The surface this binder covers, on a pentapeptide repeat-containing protein from Streptomyces, has two parts: a helix with exposed leucines, and neighboring loops where histidine, proline and tryptophan sit among arginines.

Target: MDNQLPWLTSRASDVQTALQVLGRRLESSDEQALYLSRVDLRRAHLPIARLADANLRYTNFSRAWMVNVNLERSQLVDADLREARLERARMADADLRGAHLQGADLRQAVLRGADLRGANLSDARLDEADLEGVRTDGSTVWPDGHRPA

Starting minibinder, 92 residues: SFEKLLLGFSIVSLAFSLYLSFEEYDEFLKEAEKFYEKLERMRREGASIEELLKEFRKWFERMMRKFRRSLGSEKARRFLYRHYRRMERAAR

A model of the two together, with the target as the first chain:
Amino acid sequence: MDNQLPWLTSRASDVQTALQVLGRRLESSDEQALYLSRVDLRRAHLPIARLADANLRYTNFSRAWMVNVNLERSQLVDADLREARLERARMADADLRGAHLQGADLRQAVLRGADLRGANLSDARLDEADLEGVRTDGSTVWPDGHRPA
Amino acid sequence: SFEKLLLGFSIVSLAFSLYLSFEEYDEFLKEAEKFYEKLERMRREGASIEELLKEFRKWFERMMRKFRRSLGSEKARRFLYRHYRRMERAAR
């Protein structure tokens, strides 16, 4: 069992990269889409970060606090969102193909039009989530009692 | 703007994560969530950005004191305050 900080040396470097990327966004009037792919942000605290249209493919957000986050139209292919706090997250039209959402809290999240093909939502909380128009396929895994396959 | 304030909150939180132990970070997250709820409530009740920043300063100083064992070095202190000031400037 790893009792060290959740940030190993390589993950600490990823956090510093995120600080640079988000810091530039913070200091700019330009709302250009962010590139933060393949970054380890496990257990990060990201209150209402504006991540719309961001490239977040393969990024590790497991156990991150992302309540009310704006992820509209973001690229989250193969992102790790296991056990993430995503209550009320705005994820309309997000690309979540292959995303790991096991145990994620998505209560009241807006997933309208999101692409969930290959996504794993086992044990996710979906109470009051807006799933209108989501794309799925036979590999999409739903929590027990929700959109049974 | 409030959106800039919250983006700055994310940046400040990431900065803390680089210096806090695993157990300290768990405690920090509980404090950060409570403070987020306070800010959101103040915003809904009509607080100005200046009022929100005043409360943020108080909270930040409290976190620096609470975790001073890990944050007491000049290097850590300069790093944390740098990111706090980035947030403060941008939110105005």

Every structure and binding outcome here is computed rather than measured. Each variant is built from and compared with the incumbent, the best design so far. All mutations are in the binder.

## G8R+F79R+R86Q

Problem: Is G8R+F79R+R86Q a stronger or weaker binder than the starting design?

Solution: Far weaker, by prediction. In the binder's helix 4, F79 originally rests on target L19 and R86 forms a salt bridge with target E27, while G8 in helix 1 grazes target L26. The variant cannot be placed reliably, and no single mutation can be blamed.

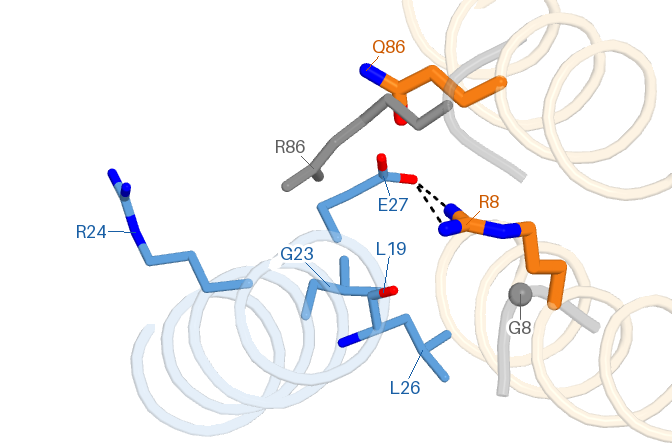
R86Q and G8R near target L19, G23, L26 and E27, with old side chains gray, new ones orange and target residues blue. Each close-up shows one of several predicted models, with close polar atoms joined by dashes; the text counts only contacts that most of the models share.

## S13K+F22V+R86S

Problem: Does S13K+F22V+R86S damage binding?

Solution: It does; predicted binding suffers badly. Besides the R86 salt bridge, the binder gives up S13, which hydrogen-bonds to target H45, and the F22 ring, which lies against target P6 and R43. The new contacts are too uncertain to read.

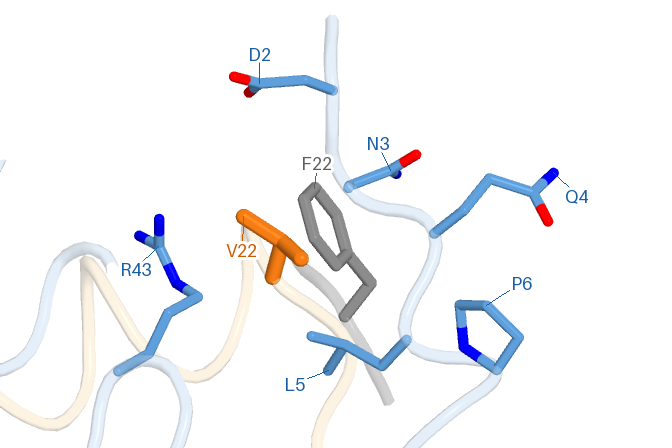
F22V near target P6 and R43.

## F9N

Problem: True or false: F9N would boost affinity.

Solution: False; predicted affinity goes down. This helix 1 phenylalanine covers target H45 and P47, whereas asparagine only brushes the histidine. Binder S13 also loses its hydrogen bond to H45. A small polar group probably cannot replace the ring's broad surface.

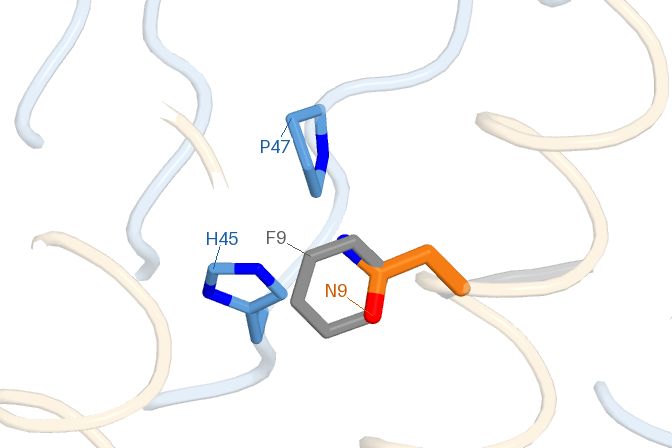
F9N beside target H45 and P47.

## Y25F

Problem: Would Y25F count as affinity maturation?

Solution: No, it sharply erodes modelled affinity. The ring, on helix 2, still leans on target R43, but without its hydroxyl it cannot hydrogen-bond to that residue's backbone. Binder F9 and L14 lose some packing too. This suggests that position 25 needs a polar group.

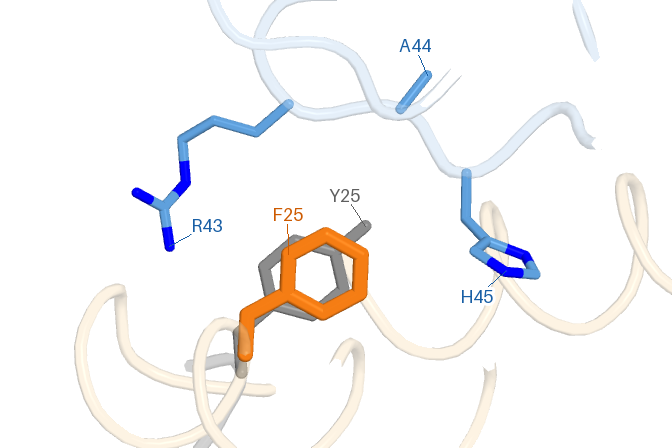
Y25F beside target R43, A44 and H45.

## L7Y+L14W+L18F

Problem: What does L7Y+L14W+L18F do to binding?

Solution: It greatly weakens predicted binding. These helix 1 leucines lie along the target helix, touching residues from A12 to L26. Bulky aromatics may crowd that seam, though there is no trustworthy model of the complex to check.

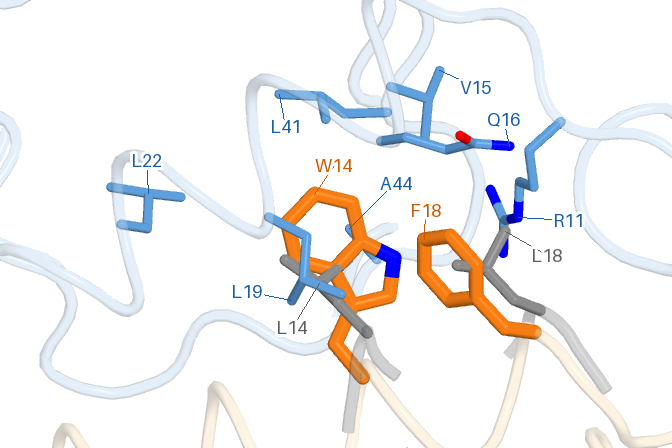
L14W and L18F near target V15, L19 and L22.

## K4A

Problem: Is K4A stronger or weaker than the incumbent?

Solution: Weaker, the prediction says. From helix 1, the lysine lies against target L26 and hydrogen-bonds to the backbone of L26 and S28. Alanine has neither the reach nor the amine, and keeps only a glancing contact with L26.

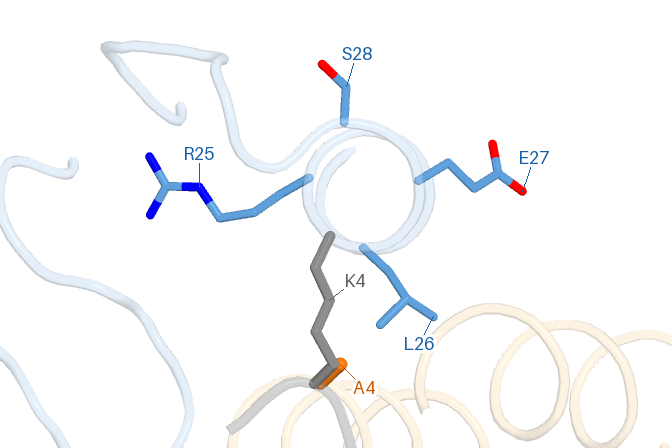
K4A beside target L26 and S28.

## M87A

Problem: Does M87A harm binding?

Solution: It does; computed binding suffers. At this helix 4 position, both methionine and alanine hardly reach target L26, so the contacts don't explain the loss.

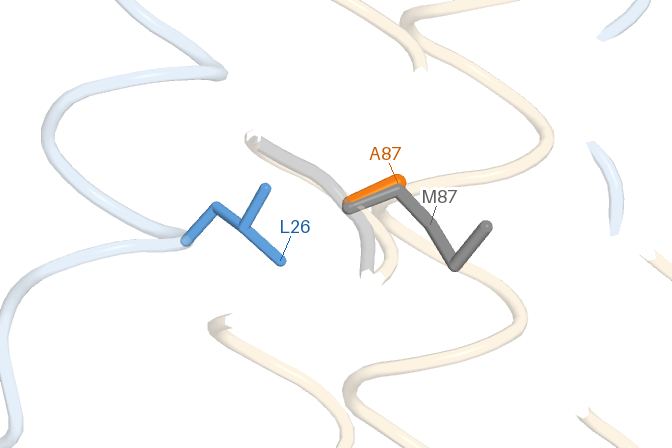
M87A near target L26.

## E3L+L18V+F79Y

Problem: True or false: E3L+L18V+F79Y would raise affinity.

Solution: False; predicted affinity falls steeply. Beforehand, binder E3 meets target R50, L18 covers target A12 and V15, and F79 sits on target L19. Valine is shorter than leucine and less suited to a helix, but with no dependable placement the cause stays open.

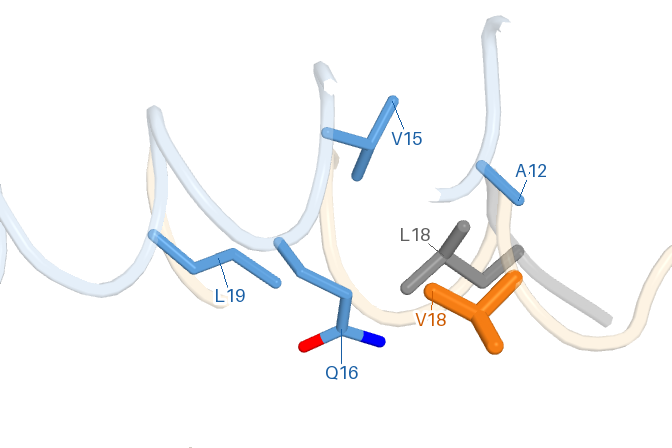
L18V near target A12 and V15.

## S17N

Problem: Is S17N an affinity-maturing mutation?

Solution: No, it erodes predicted affinity. This helix 1 serine nestles against target W7 and hydrogen-bonds to it through the backbone. The longer asparagine bonds to target R11 instead, apparently a poor exchange.

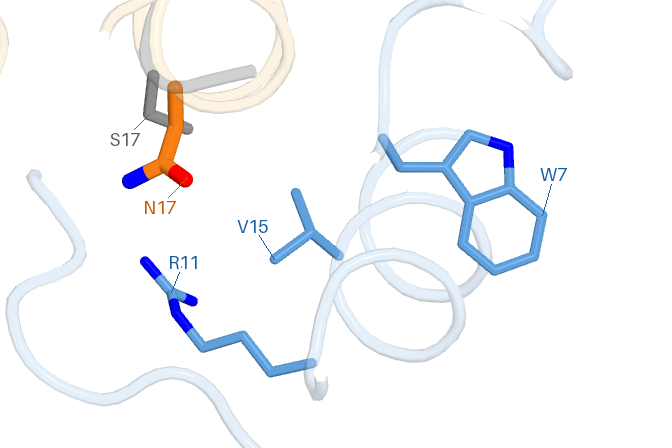
S17N near target W7 and R11.

## E3Q+Y25D+L29Q

Problem: How does E3Q+Y25D+L29Q affect binding?

Solution: It strengthens predicted binding, and the variant replaces the starting design as incumbent. On helix 2, D25 trades tyrosine's hydrogen bond to the target backbone for a salt bridge with target R43 and a hydrogen bond to target H45. Where binder L29 touched H45, Q29 lies against target W65 and hydrogen-bonds to target R85. Binder Q3 keeps little contact with target R50.

The binder also shifts, moving its F9 off target H45 and onto I48. A carboxylate and an amide plausibly suit these arginine-rich loops, although this variant cannot divide the credit.

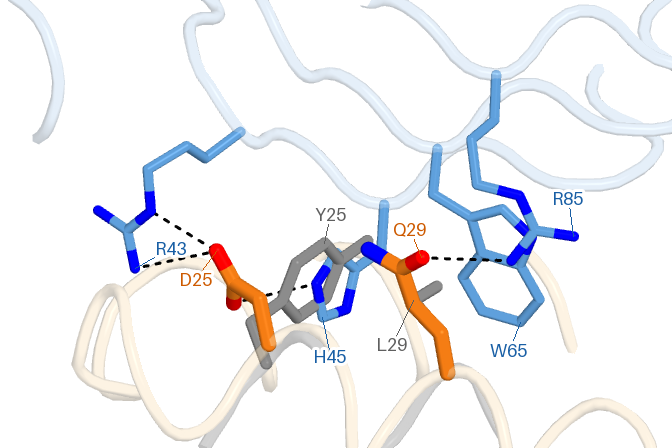
Y25D and L29Q with target R43, H45, W65 and R85, the old binder overlaid on the new pose.

## F9S

Problem: Does F9S bind more strongly or more weakly than the new incumbent?

Solution: Much more weakly, by prediction. The ring now covers target P47 and I48, and the serine variant has no convincing placement. As with asparagine, lost nonpolar surface is the likely cause.

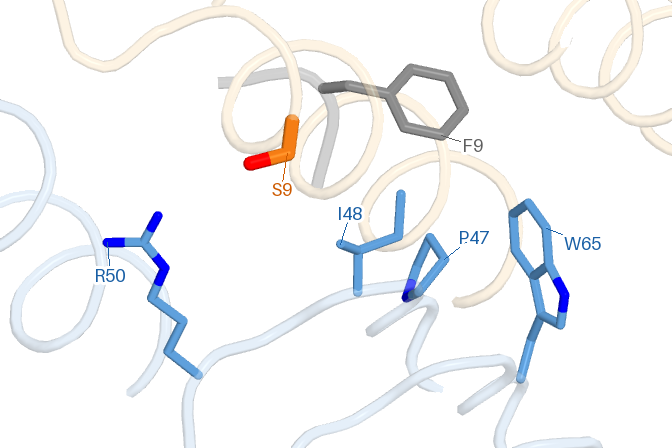
F9S, overlaid on the incumbent's pose, near target P47 and I48.

## F28N+E33Y+R86Y

Problem: Is F28N+E33Y+R86Y damaging to binding?

Solution: Yes, severely so in the prediction. The mutations remove a helix 2 ring that contacts target H45 and W65, along with the charges that pair with target R85 and E27. Where the replacements sit is uncertain, and any of them could matter.

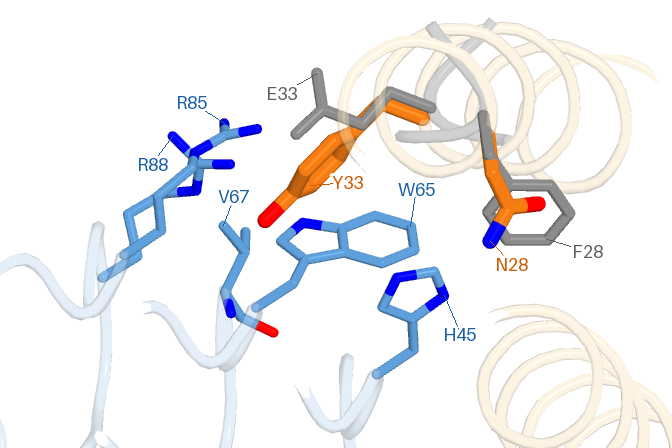
E33Y and F28N, overlaid on the incumbent's pose, near target H45, W65 and R85.

## I11L+L18F+F79T

Problem: True or false: I11L+L18F+F79T would improve affinity.

Solution: False; expected affinity plunges. All three original residues face the target helix: I11 meets its L22 and L26, L18 its A12 and V15, and F79 its Q16 and L19. Reshaping them together may spoil the fit, but no reliable arrangement emerges to show how.

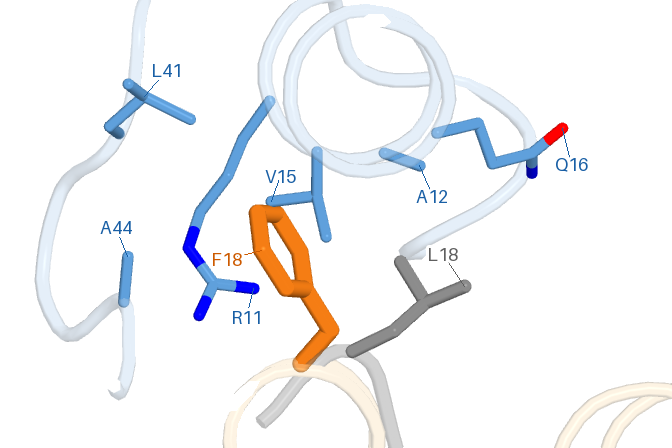
L18F, overlaid on the incumbent's pose, near target A12 and V15.

## F28L

Problem: Would F28L mature affinity?

Solution: No, predicted affinity drops a long way. Leucine keeps the contact with target H45 but loses W65, suggesting that the larger ring is needed to span both. Farther off, binder K4 loses hydrogen bonds to the backbone of target R25 and S28.

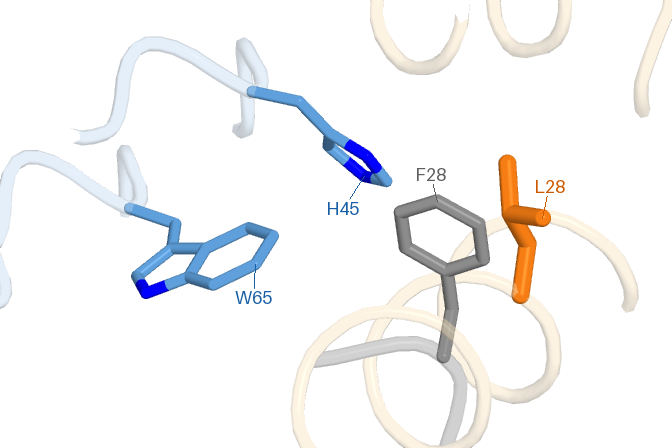
F28L beside target H45 and W65.

## S17L+F22D+E33F

Problem: What happens to binding with S17L+F22D+E33F?

Solution: It is predicted to weaken greatly. Binder L17 still touches target A44 but lacks serine's hydrogen bonds to target R11 and H45. Binder D22 only skims target R43, where phenylalanine lay against R43 and R63. Binder F33 stays on target W65 but forfeits the hydrogen bond to it and the salt bridge with target R85. These losses cannot be weighed separately.

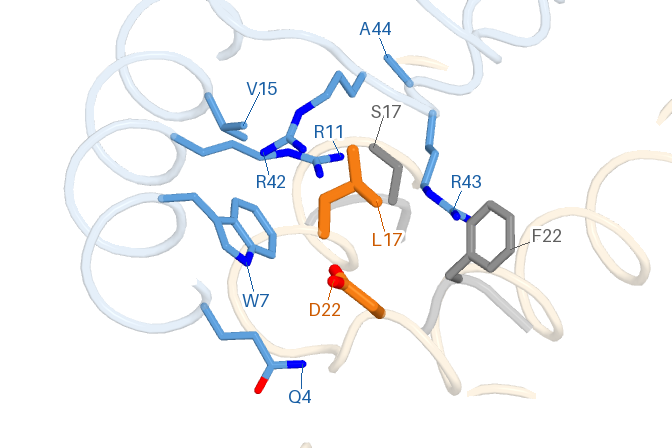
S17L and F22D near target R11, R43 and A44.

## I11T

Problem: Is I11T a stronger or weaker binder than the incumbent?

Solution: Stronger, by prediction, so it is carried forward. On helix 1, the smaller, more polar threonine keeps isoleucine's contact with target L22 and lets go of target L26. Meanwhile, binder R86 gains a hydrogen bond to the backbone of target G23. Less bulk may let the helices settle together, though the contacts only hint at this.

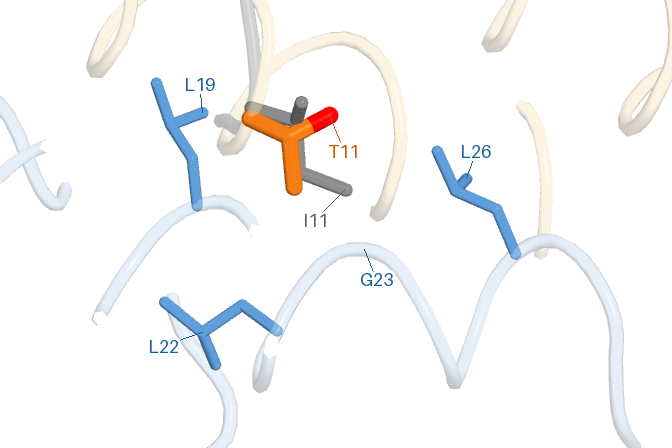
I11T near target L22, G23 and L26.

## L20Y+Q29V+E33M

Problem: Does L20Y+Q29V+E33M hurt binding?

Solution: It does; modelled binding suffers. In a binder loop, Y20 touches target H45, whereas L20 made a backbone hydrogen bond to target R43. Binder V29 and M33 stay against target W65, but the polar bonds to target W65 and R85 vanish. Added packing seems not to compensate.

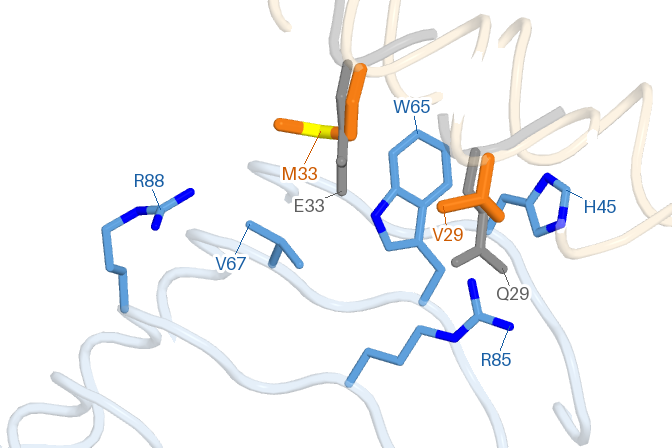
Q29V and E33M near target H45, W65 and R85.

## Q29L

Problem: True or false: Q29L would increase affinity.

Solution: False; computed affinity declines. The restored leucine touches target W65 and R85 but cannot hydrogen-bond to the arginine, and binder F28 and E33 each lose an interaction with W65. This reversal isolates position 29 and suggests that glutamine's amide contributes in its own right.

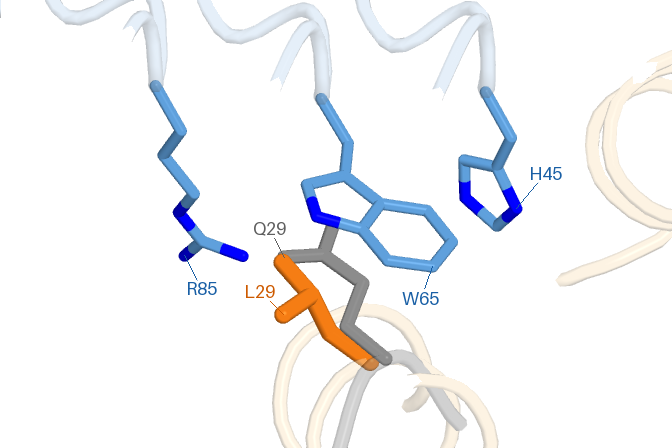
Q29L near target H45, W65 and R85.

## What this target wants

The best design carries E3Q+I11T+Y25D+L29Q. Its interface is modelled with confidence, and its predicted binding is far better than the starting design's.

Final sequence: SFQKLLLGFSTVSLAFSLYLSFEEDDEFQKEAEKFYEKLERMRREGASIEELLKEFRKWFERMMRKFRRSLGSEKARRFLYRHYRRMERAAR

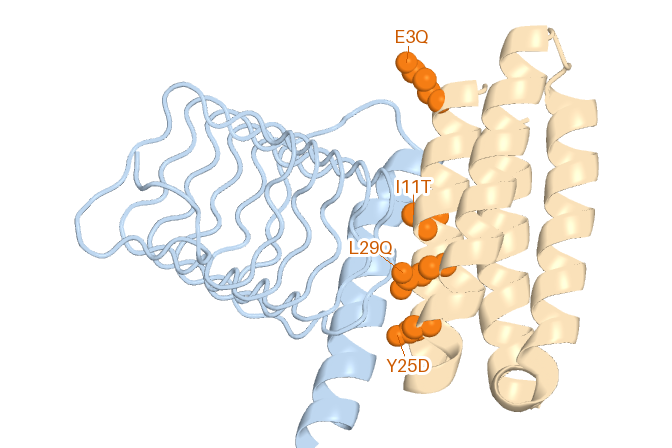
The final complex, with the target pale blue, the binder pale orange and the mutated side chains as orange spheres.

Against the target's loops, the predictions favor polar partners set among aromatic rings. On the binder, that means D25 for target R43 and H45, Q29 and E33 for target W65 and R85, F9 over target P47 and I48, and F28 across target H45 and W65. Serine is preferred to asparagine at binder position 17.

Along the target helix, they favor a binder lysine at 4 to reach the backbone, threonine over isoleucine at 11 and, for unclear reasons, methionine over alanine at 87. Binder L7, S13, L14, L18, F22, F79 and R86 also look worth keeping, though they are only ever mutated in combinations.

The predictions argue against shrinking the binder's rings at 9 and 28, putting purely nonpolar side chains at 25 and 29 and, more tentatively, removing the charge at 33 or swapping the interface leucines of helix 1 for bulky aromatics.